Tuning a nanobody against a bacterial DUF1499 protein

The target is a bacterial protein containing a DUF1499 domain. The site combines a strand and its adjoining hydrophobic loop with nearby helices that carry positive charge.

Target sequence: MAQKSKQGEALGLISNALSPCPDKPNCVCSSDKSDVNHYIDPLPLVHEDIANSLVILKEVIVEMNGTLQAESDDYLAATFTSAIFGFVDDLEIKIDSNQNLIHFRSASRMGHSDMGVNKKRVELLKQLYQQKLKEHY

Starting nanobody: QVQLVESGGGLVQAGGSLRLSCAASGFTSSNTVLAWFRRAPGKEREFVAAITLVTGEKFYTDSVKGRFTISRDHAKNTVSLQMNSLRPEDTAVYYCATEDDVIPYSYWGQGTRVTVSA

A model of the two together, with the target as the first chain:
Amino acid sequence: MAQKSKQGEALGLISNALSPCPDKPNCVCSSDKSDVNHYIDPLPLVHEDIANSLVILKEVIVEMNGTLQAESDDYLAATFTSAIFGFVDDLEIKIDSNQNLIHFRSASRMGHSDMGVNKKRVELLKQLYQQKLKEHY
Amino acid sequence: QVQLVESGGGLVQAGGSLRLSCAASGFTSSNTVLAWFRRAPGKEREFVAAITLVTGEKFYTDSVKGRFTISRDHAKNTVSLQMNSLRPEDTAVYYCATEDDVIPYSYWGQGTRVTVSA
């Protein structure tokens, strides 16, 4: 199970947007408010500064023991790998400059239930991002 | 604060049995698995057994299957490792461990020494 989890990759962007969550409880996403079982709030894009927001998000991901996997001008993908068992969760972030929002998707590669880990991780990431944002402005 | 305390180690002859216990406290919802690892002198820690704390699913390394049993006592917040048919190669310090799933980070007890004599 852990070996198969490590062999996957994040879903990436579809039509320049984060993918919706599958019908499993081990996924959260901010892109669809009507999907109440998976929905989490996005964050605002402060000062319309995509580049600085990405710098801060990468710093937070590393502080949370995540591993950066992919990056573009407005997108990040990272993995969080279980320290003991090697299961992998994917975190994806898309900055939408038209809406002035930072969108998140966090999902487990394998299994059905994550006991709320993906939601808790995004909420902690948001908290740490907001704290670090003050240091950059 | 996560705290893990192992007990039950000792000296036993080959073919004998020991029961290890791990007293666990301070867990949050991010601590979902408890595992036993062992480290023989001069070697790296290796996985022995694990149990998921919600579903009770159990996992074992191949060399201990059929001889070791992991179990949980919900009332006492303990996880035990029953070790039967012990062999000299089972000699090691045994560690109880868990992890924070949100920020991948492991927590370890002090270890309990098991010596299996020929």
């Amino acid at each position: 199970m852990a070996q198969k989890s490590k062999q996957g990759e994040a879903l990436g962007l579809i039509s320049n947007a984060l993918s919706p969550c599958p019908d499993k409880p081990n996924c959260v996403c901010s892109s669809d408010k009507s999907d109440v079982n998976h929905y989490i709030d996005p964050l605002p894009l402060v000062h319309e500064d995509i580049a600085n927001s990405l710098v801060i998000l990468k710093e937070v991901i590393v502080e949370m023991n995540g591993t950066l996997q992919a990056e573009s001008d407005d997108y990040l993908a990272a993995t969080f790998t279980s320290a003991i068992f090697g299961f992998v969760d994917d975190l994806e972030i898309k900055i939408d400059s038209n809406q002035n929002l930072i969108h998140f998707r966090s999902a487990s590669r394998m299994g059905h239930s994550d006991m709320g880990v993906n939601k808790k991780r995004v909420e902690l990431l948001k908290q740490l991002y907001q704290q670090k944002l003050k240091e950059h402005y | 604060q996560v705290q893990l305390v192992e007990s039950g180690g000792g000296l036993v002859q080959a073919g004998g049995s020991l029961r290890l216990s791990c007293a666990a406290s301070g867990f949050t919802s991010s601590n979902t698995v408890l595992a036993w690892f062992r480290r023989a002198p001069g070697k790296e820690r290796e996985f022995v057994a694990a149990i998921t704390l919600v579903t009770g699913e159990k996992f074992y390394t191949d060399s201990v299957k059929g001889r070791f049993t992991i179990s949980r006592d919900h009332a006492k917040n303990t996880v035990s490792l029953q070790m039967n048919s012990l062999r000299p190669e089972d000699t090691a310090v045994y560690y109880c461990a868990t992890e924070d799933d949100v920020i991948p980070y492991s927590y370890w007890g002090q270890g309990t020494r098991v010596t299996v004599s020929a």

All structures here are predicted, and every outcome is inferred from them rather than measured.

Numbering runs sequentially along each chain, not by an antibody scheme. At the start, the binder's CDR3 reaches from the target's I84, across strand residues F80 to S82, to M64 and R121 on the helices. CDR1 meets the target's F85, M115 and K120. Each mutant is made from the running best and compared with it. Swapped positions are always the binder's, and their contact partners the target's.

The first mutant swaps I to T at position 103 and Y to R at 105, both in CDR3. I103 rests against M64, N65 and L124, while Y105 grazes N65 and A83. The mutant is superior by the score and becomes the running best. T103 keeps only M64, and R105 is as peripheral as the tyrosine, so the contacts don't explain the gain.

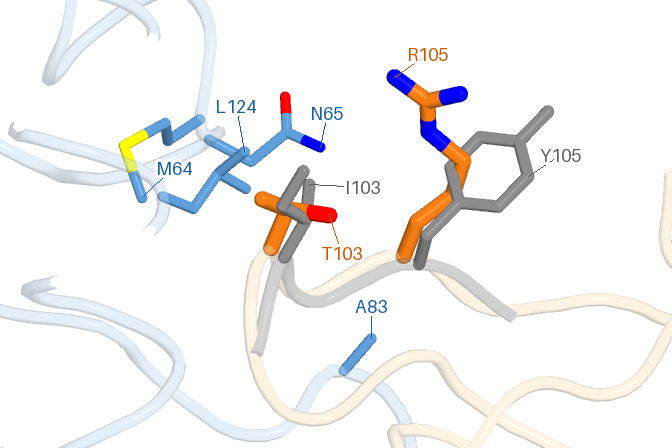
Swaps at 103 and 105 near target M64, N65 and A83, with old side chains gray, new ones orange and target residues blue. In every panel, a dashed line is a polar contact in that particular model; some don't hold up in repeat predictions, and the text doesn't count them.

Next come E to Y at position 99, V to W at 102 and S to Y at 106, all in CDR3. E99 hydrogen bonds to S82 and the backbone of A83 and I84, V102 lies against K120 and R121, and S106 touches I84. This is predicted to be very harmful. No reliable pose emerges, perhaps because three aromatic side chains overcrowd the interface.

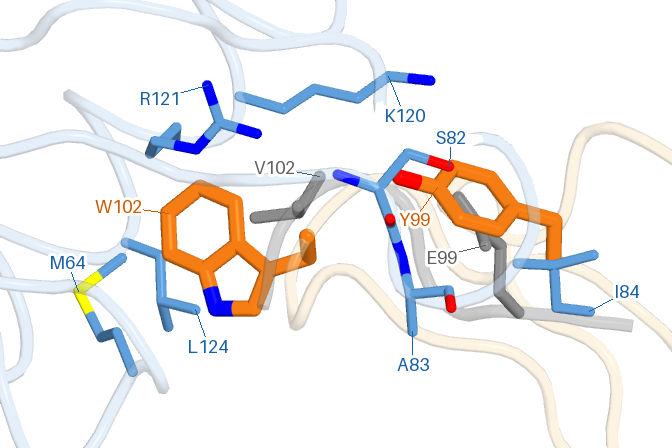
Swaps at 99 and 102, overlaid on the earlier pose, near target S82, I84 and R121.

Another mutant takes V to P at position 33, D to A at 101 and V to E at 102. V33 in CDR1 touches F85, D101 touches V117, and the backbones of 101 and 102 hydrogen bond to R121. It is far inferior by the score. The binder cannot be placed confidently; proline may distort CDR1, or glutamate may replace valine's packing poorly.

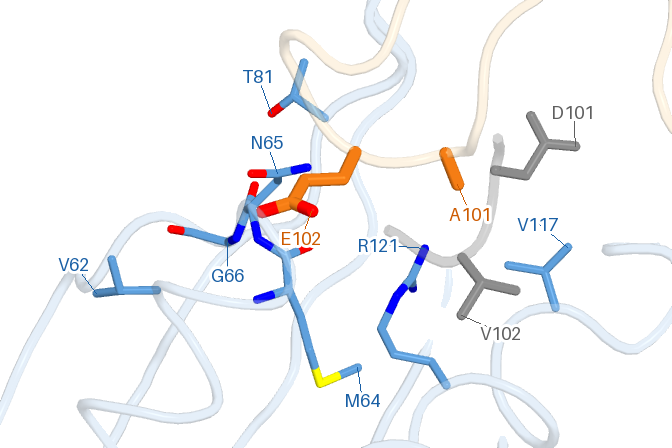
Swaps at 101 and 102, overlaid on the earlier pose, near target V117 and R121.

Now take A to N at position 35, V to W at 54, T to M at 103 and P to T at 104. A35 grazes F85, V54 in CDR2 meets M115, and T103 meets M64. P104 sits on F80 and T81, its backbone bonded to N65. The set is predicted to be very harmful. N35 gains packing on F85 and M103 reaches L124, but W54 leaves M115 and the binder's V33 loses F85. Those hydrophobic losses may outweigh the gains.

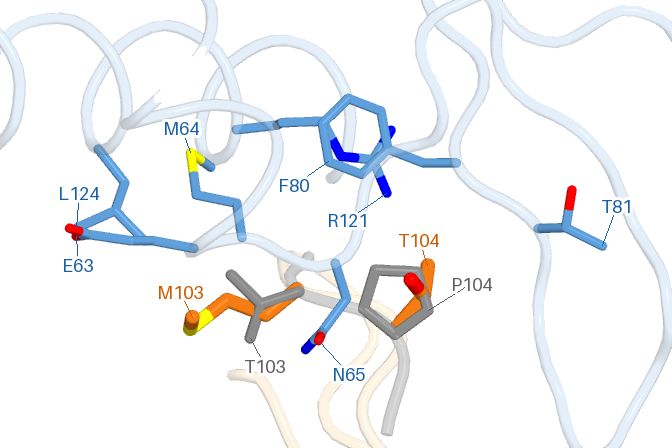
Swaps at 103 and 104 near target M64, N65, F80 and L124.

Swapping T to F at position 98 and E to S at 99 alters a residue that skims I84 and the glutamate bonded to that loop. The mutant is inferior by the score. F98 adds little, and S99 touches I84 without hydrogen bonding, probably because serine is too short.

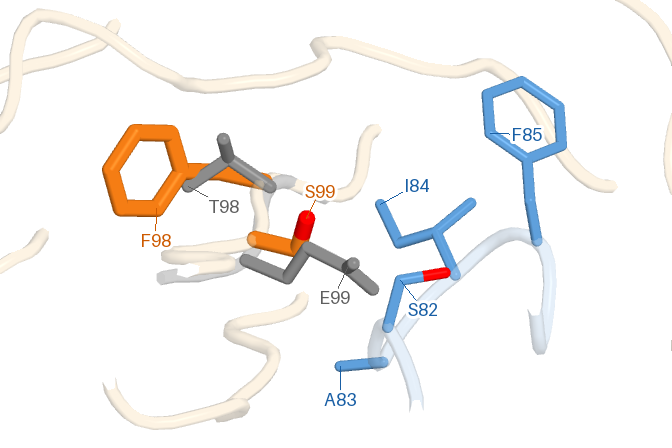
Swaps at 98 and 99 beside target S82 to F85.

The next combines S to Y at position 29, E to Q at 99, T to V at 103 and S to D at 106. S29 in CDR1 hydrogen bonds to K120; the others contact the I84 loop and M64. This is predicted to be harmful. Y29 loses K120, and Q99 bonds to S82 but not the loop backbone. An amide may be a poor substitute where backbone NH groups favor a carboxylate.

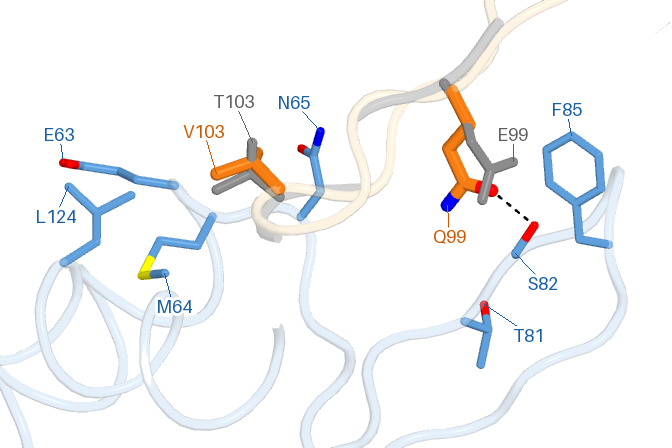
Swaps at 99 and 103 near target M64, N65, S82 and F85.

Three neighbors change together: T to I at position 103, P to F at 104 and R to E at 105. The originals touch M64, the F80 strand and, faintly, N65 and A83. The result is far inferior by the score. F104 extends to S82 and D89, while the binder's V54 loses M115. A nonpolar ring against an acid may be costly, as may the charge reversal next door.

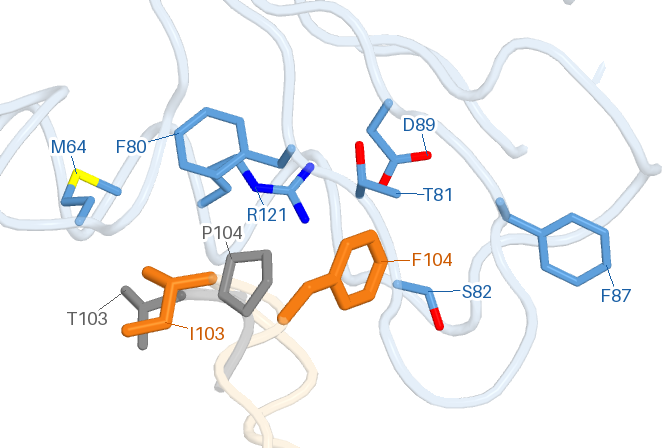
Swaps at 103 and 104 near target M64, F80 and D89.

Then come N to D at position 31, P to R at 104 and S to T at 106. N31 in CDR1 has no stable partner, P104 lies on the strand, and S106 touches I84. These are predicted to be harmless but bring no gain, and are not kept. R104 forms a salt bridge with D89, possibly offset by its closeness to the target's positive R121 and by lost contacts at K120 and M115.

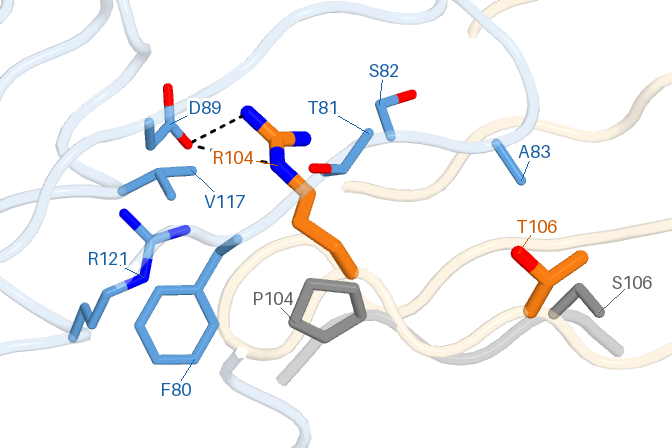
Swaps at 104 and 106 near target A83, D89 and R121.

Consider S to D at position 29, E to L at 99, R to K at 105 and S to I at 106. S29 bonds to K120, and the others meet or skim the I84 loop. The mutant is inferior by the score. D29 stays on K120 and I106 shifts to A83. L99 still touches I84, but its side chain cannot hydrogen bond, a likely cost.

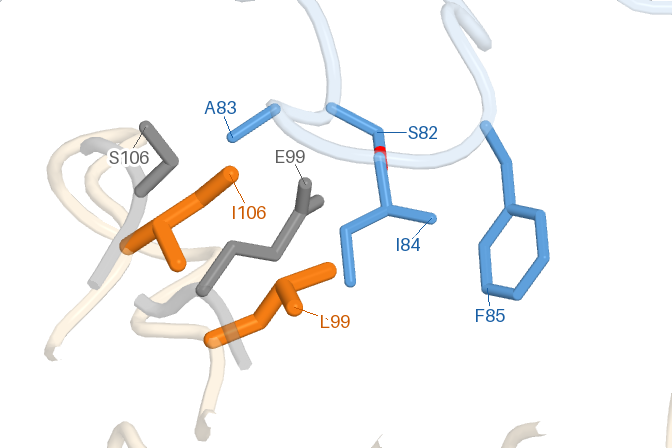
Swaps at 99 and 106 beside target S82 to F85.

Another set is A to G at position 35, E to N at 99 and S to G at 106, all residues facing the target's S82 to F85 stretch. It is predicted to be harmful. N99 keeps the backbone bonds but loses the one to S82, the reverse of glutamine, and G106 hardly reaches the loop. Both kinds of bond may be needed.

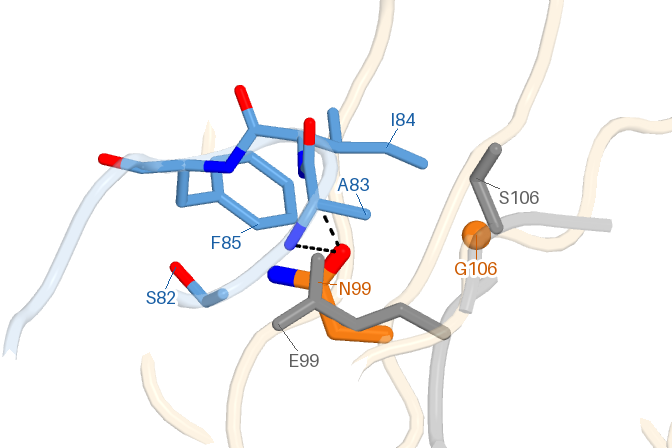
Swaps at 99 and 106 with target S82, A83, I84 and F85.

Next are V to K at position 54, E to R at 99, P to I at 104 and S to A at 106, whose original partners include M115, S82, F80 and I84, respectively. This is far inferior by the score. There is no trustworthy pose to read, though arginine would not be expected to accept glutamate's hydrogen bonds.

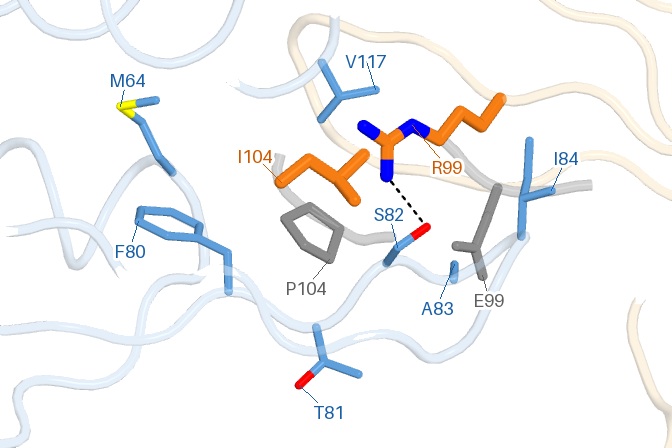
Swaps at 99 and 104 near target F80, S82 and I84.

A related mutant has S to N at position 29, E to T at 99, P to I at 104 and S to G at 106. The old residues engage K120, the strand and the I84 loop. It is predicted to be very harmful. The pose is again uncertain, perhaps because neighboring holds on strand and loop change at once.

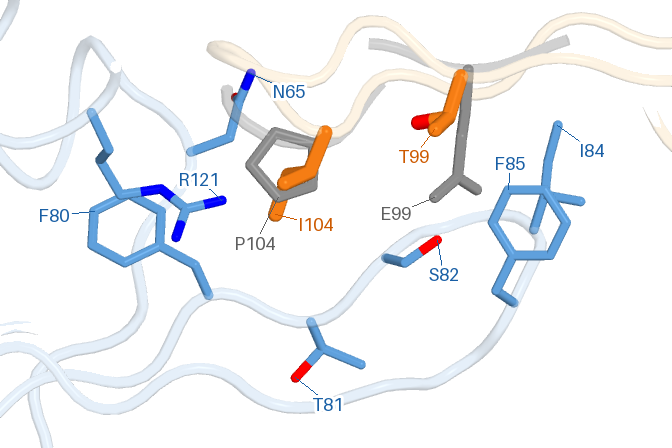
Swaps at 99 and 104 near target N65, F80, S82 and I84.

Now come K to L at position 58, D to M at 101 and P to R at 104. K58 in CDR2 has no lasting contact, D101 meets V117 and R121, and P104 covers F80 and T81. The mutant is superior by the score and becomes the running best. M101 spans M115 and V117 while keeping its backbone bond to R121, and R104 pairs with D89. The binder's V33 and F47 also gain I84, and its N31 bonds to K120. Since R104 appeared earlier without a net gain, methionine on this hydrophobic patch plausibly contributes, though no swap is isolated.

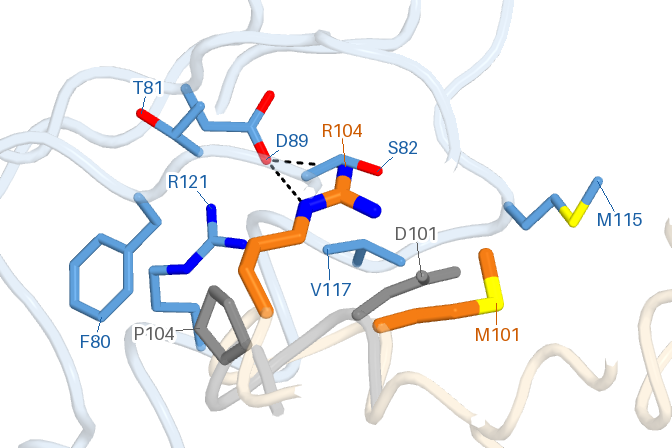
Swaps at 101 and 104 near target D89, M115, V117 and R121.

On that background come N to D at position 31, V to G at 54, M to A at 101 and R to A at 104. N31 holds K120, V54 now lacks a partner, M101 covers M115 and V117, and R104 reaches D89. This is predicted to be harmful. D31 gains a salt bridge to K120, but A101 scarcely touches the target and A104 loses D89, suggesting that the long side chains matter.

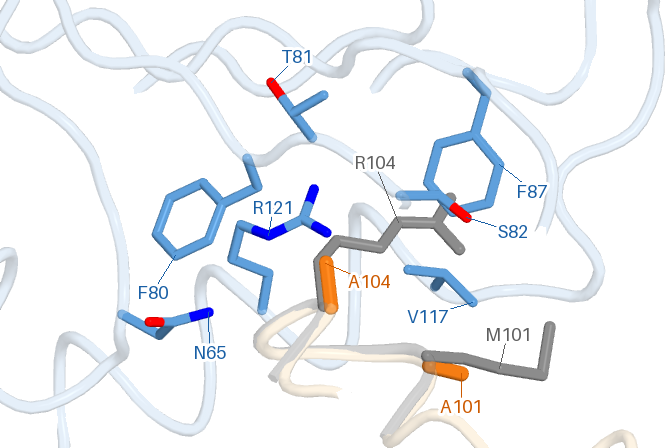
Swaps at 101 and 104 near target F80, T81, V117 and R121.

The next mutant carries S to D at position 30, N to D at 31, L to M at 34 and E to K at 57. N31 bonds to K120, E57 in CDR2 brushes M115, and the other two lack steady partners. It is predicted to be helpful, and all four swaps carry forward. Only D31 makes a stable contact, packing against K120 and forming a salt bridge. That pairing is the likeliest reason, now with the binder's M101 and R104 intact, although the other swaps could act indirectly.

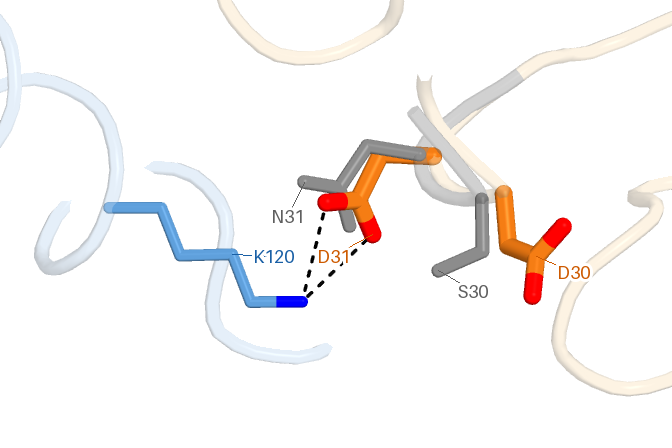
Swaps at 30 and 31 beside target K120.

Then take A to Y at position 97, E to Y at 99 and T to F at 103. A97 skims I84, E99 bonds to that loop, and T103 meets M64 and N65. The mutant is far inferior by the score. It has no convincing pose, which again suggests too much aromatic bulk in CDR3.

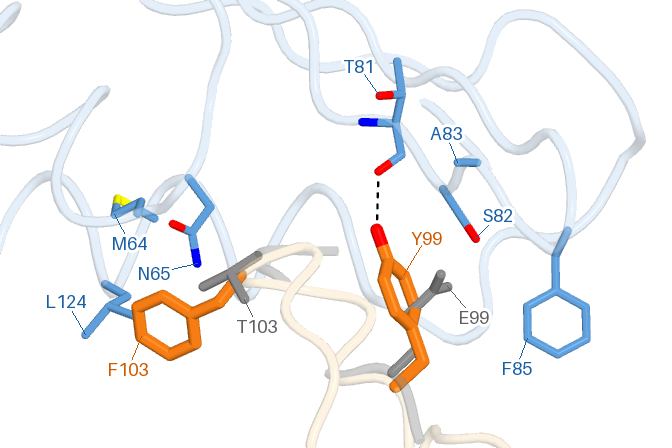
Swaps at 99 and 103 near target M64, N65, S82 and A83.

Swapping D to R at position 31 and E to D at 99 changes the partners of K120 and the I84 loop. This is predicted to be very harmful. R31 leaves K120, as expected of like charges, though the binder's D30 takes over the salt bridge. D99 keeps S82 but loses the backbone bonds, probably for lack of reach, and several binder residues slip off I84.

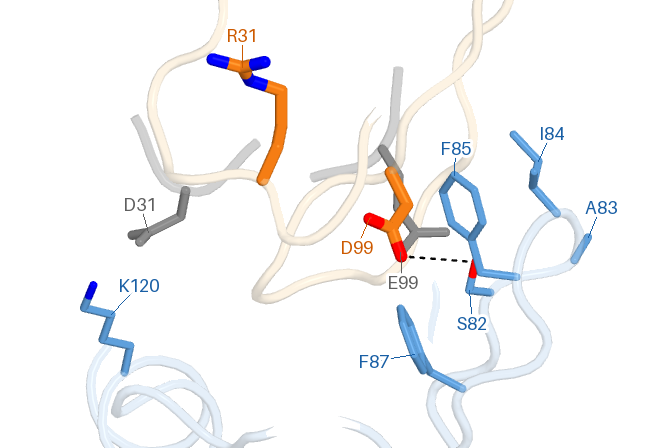
Swaps at 31 and 99 near target S82, I84, F85 and K120.

Another mutant makes D to E at position 31, V to I at 33, F to Y at 59 and T to S at 103. D31 pairs with K120, V33 touches I84 and F85, F59 in CDR2 touches F85, and T103 rests on M64. It is far inferior by the score. E31 keeps the salt bridge, but I33 loses I84, Y59 loses F85 and S103 loses M64. The packing seems sensitive even to conservative swaps.

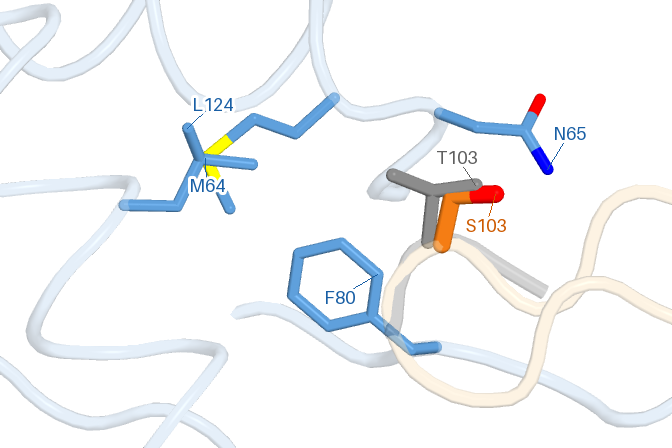
The swap at 103 near target M64, N65, F80 and L124.

The overall best is far superior to the start by the score and has a confidently predicted interface. Its new residues are D30, D31, M34, K57, L58, M101, T103, R104 and R105.

Best design: QVQLVESGGGLVQAGGSLRLSCAASGFTSDDTVMAWFRRAPGKEREFVAAITLVTGKLFYTDSVKGRFTISRDHAKNTVSLQMNSLRPEDTAVYYCATEDMVTRRSYWGQGTRVTVSA

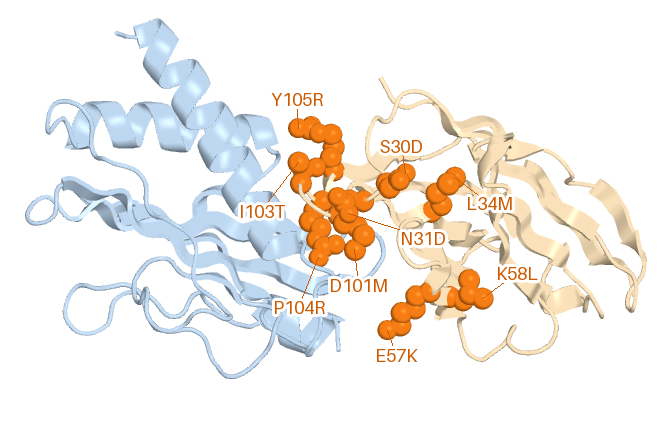
The whole complex, target pale blue and binder pale orange, with side chains that differ from the start as orange spheres.

Because swaps always come in groups, the preferences of single positions remain inferences. The predictions most consistently favor glutamate at binder position 99, the only residue tried there that bonds to both the target's S82 and its A83 and I84 backbone. They also favor hydrophobic packing around the target's I84 and F85, supplied by the binder's V33, A35, F37, F47, A50 and F59.

Elsewhere they favor aspartate at 31 for K120, methionine at 101 for M115 and V117, valine at 102 against K120 and R121, threonine at 103 on M64, and arginine at 104 reaching D89, with CDR3's backbone bonds to R121 and N65 preserved. They argue against replacing E99, crowding CDR3 with aromatics, trimming 101 and 104 to alanine, facing K120 with a positive charge, or disturbing the fit around I84 and F85.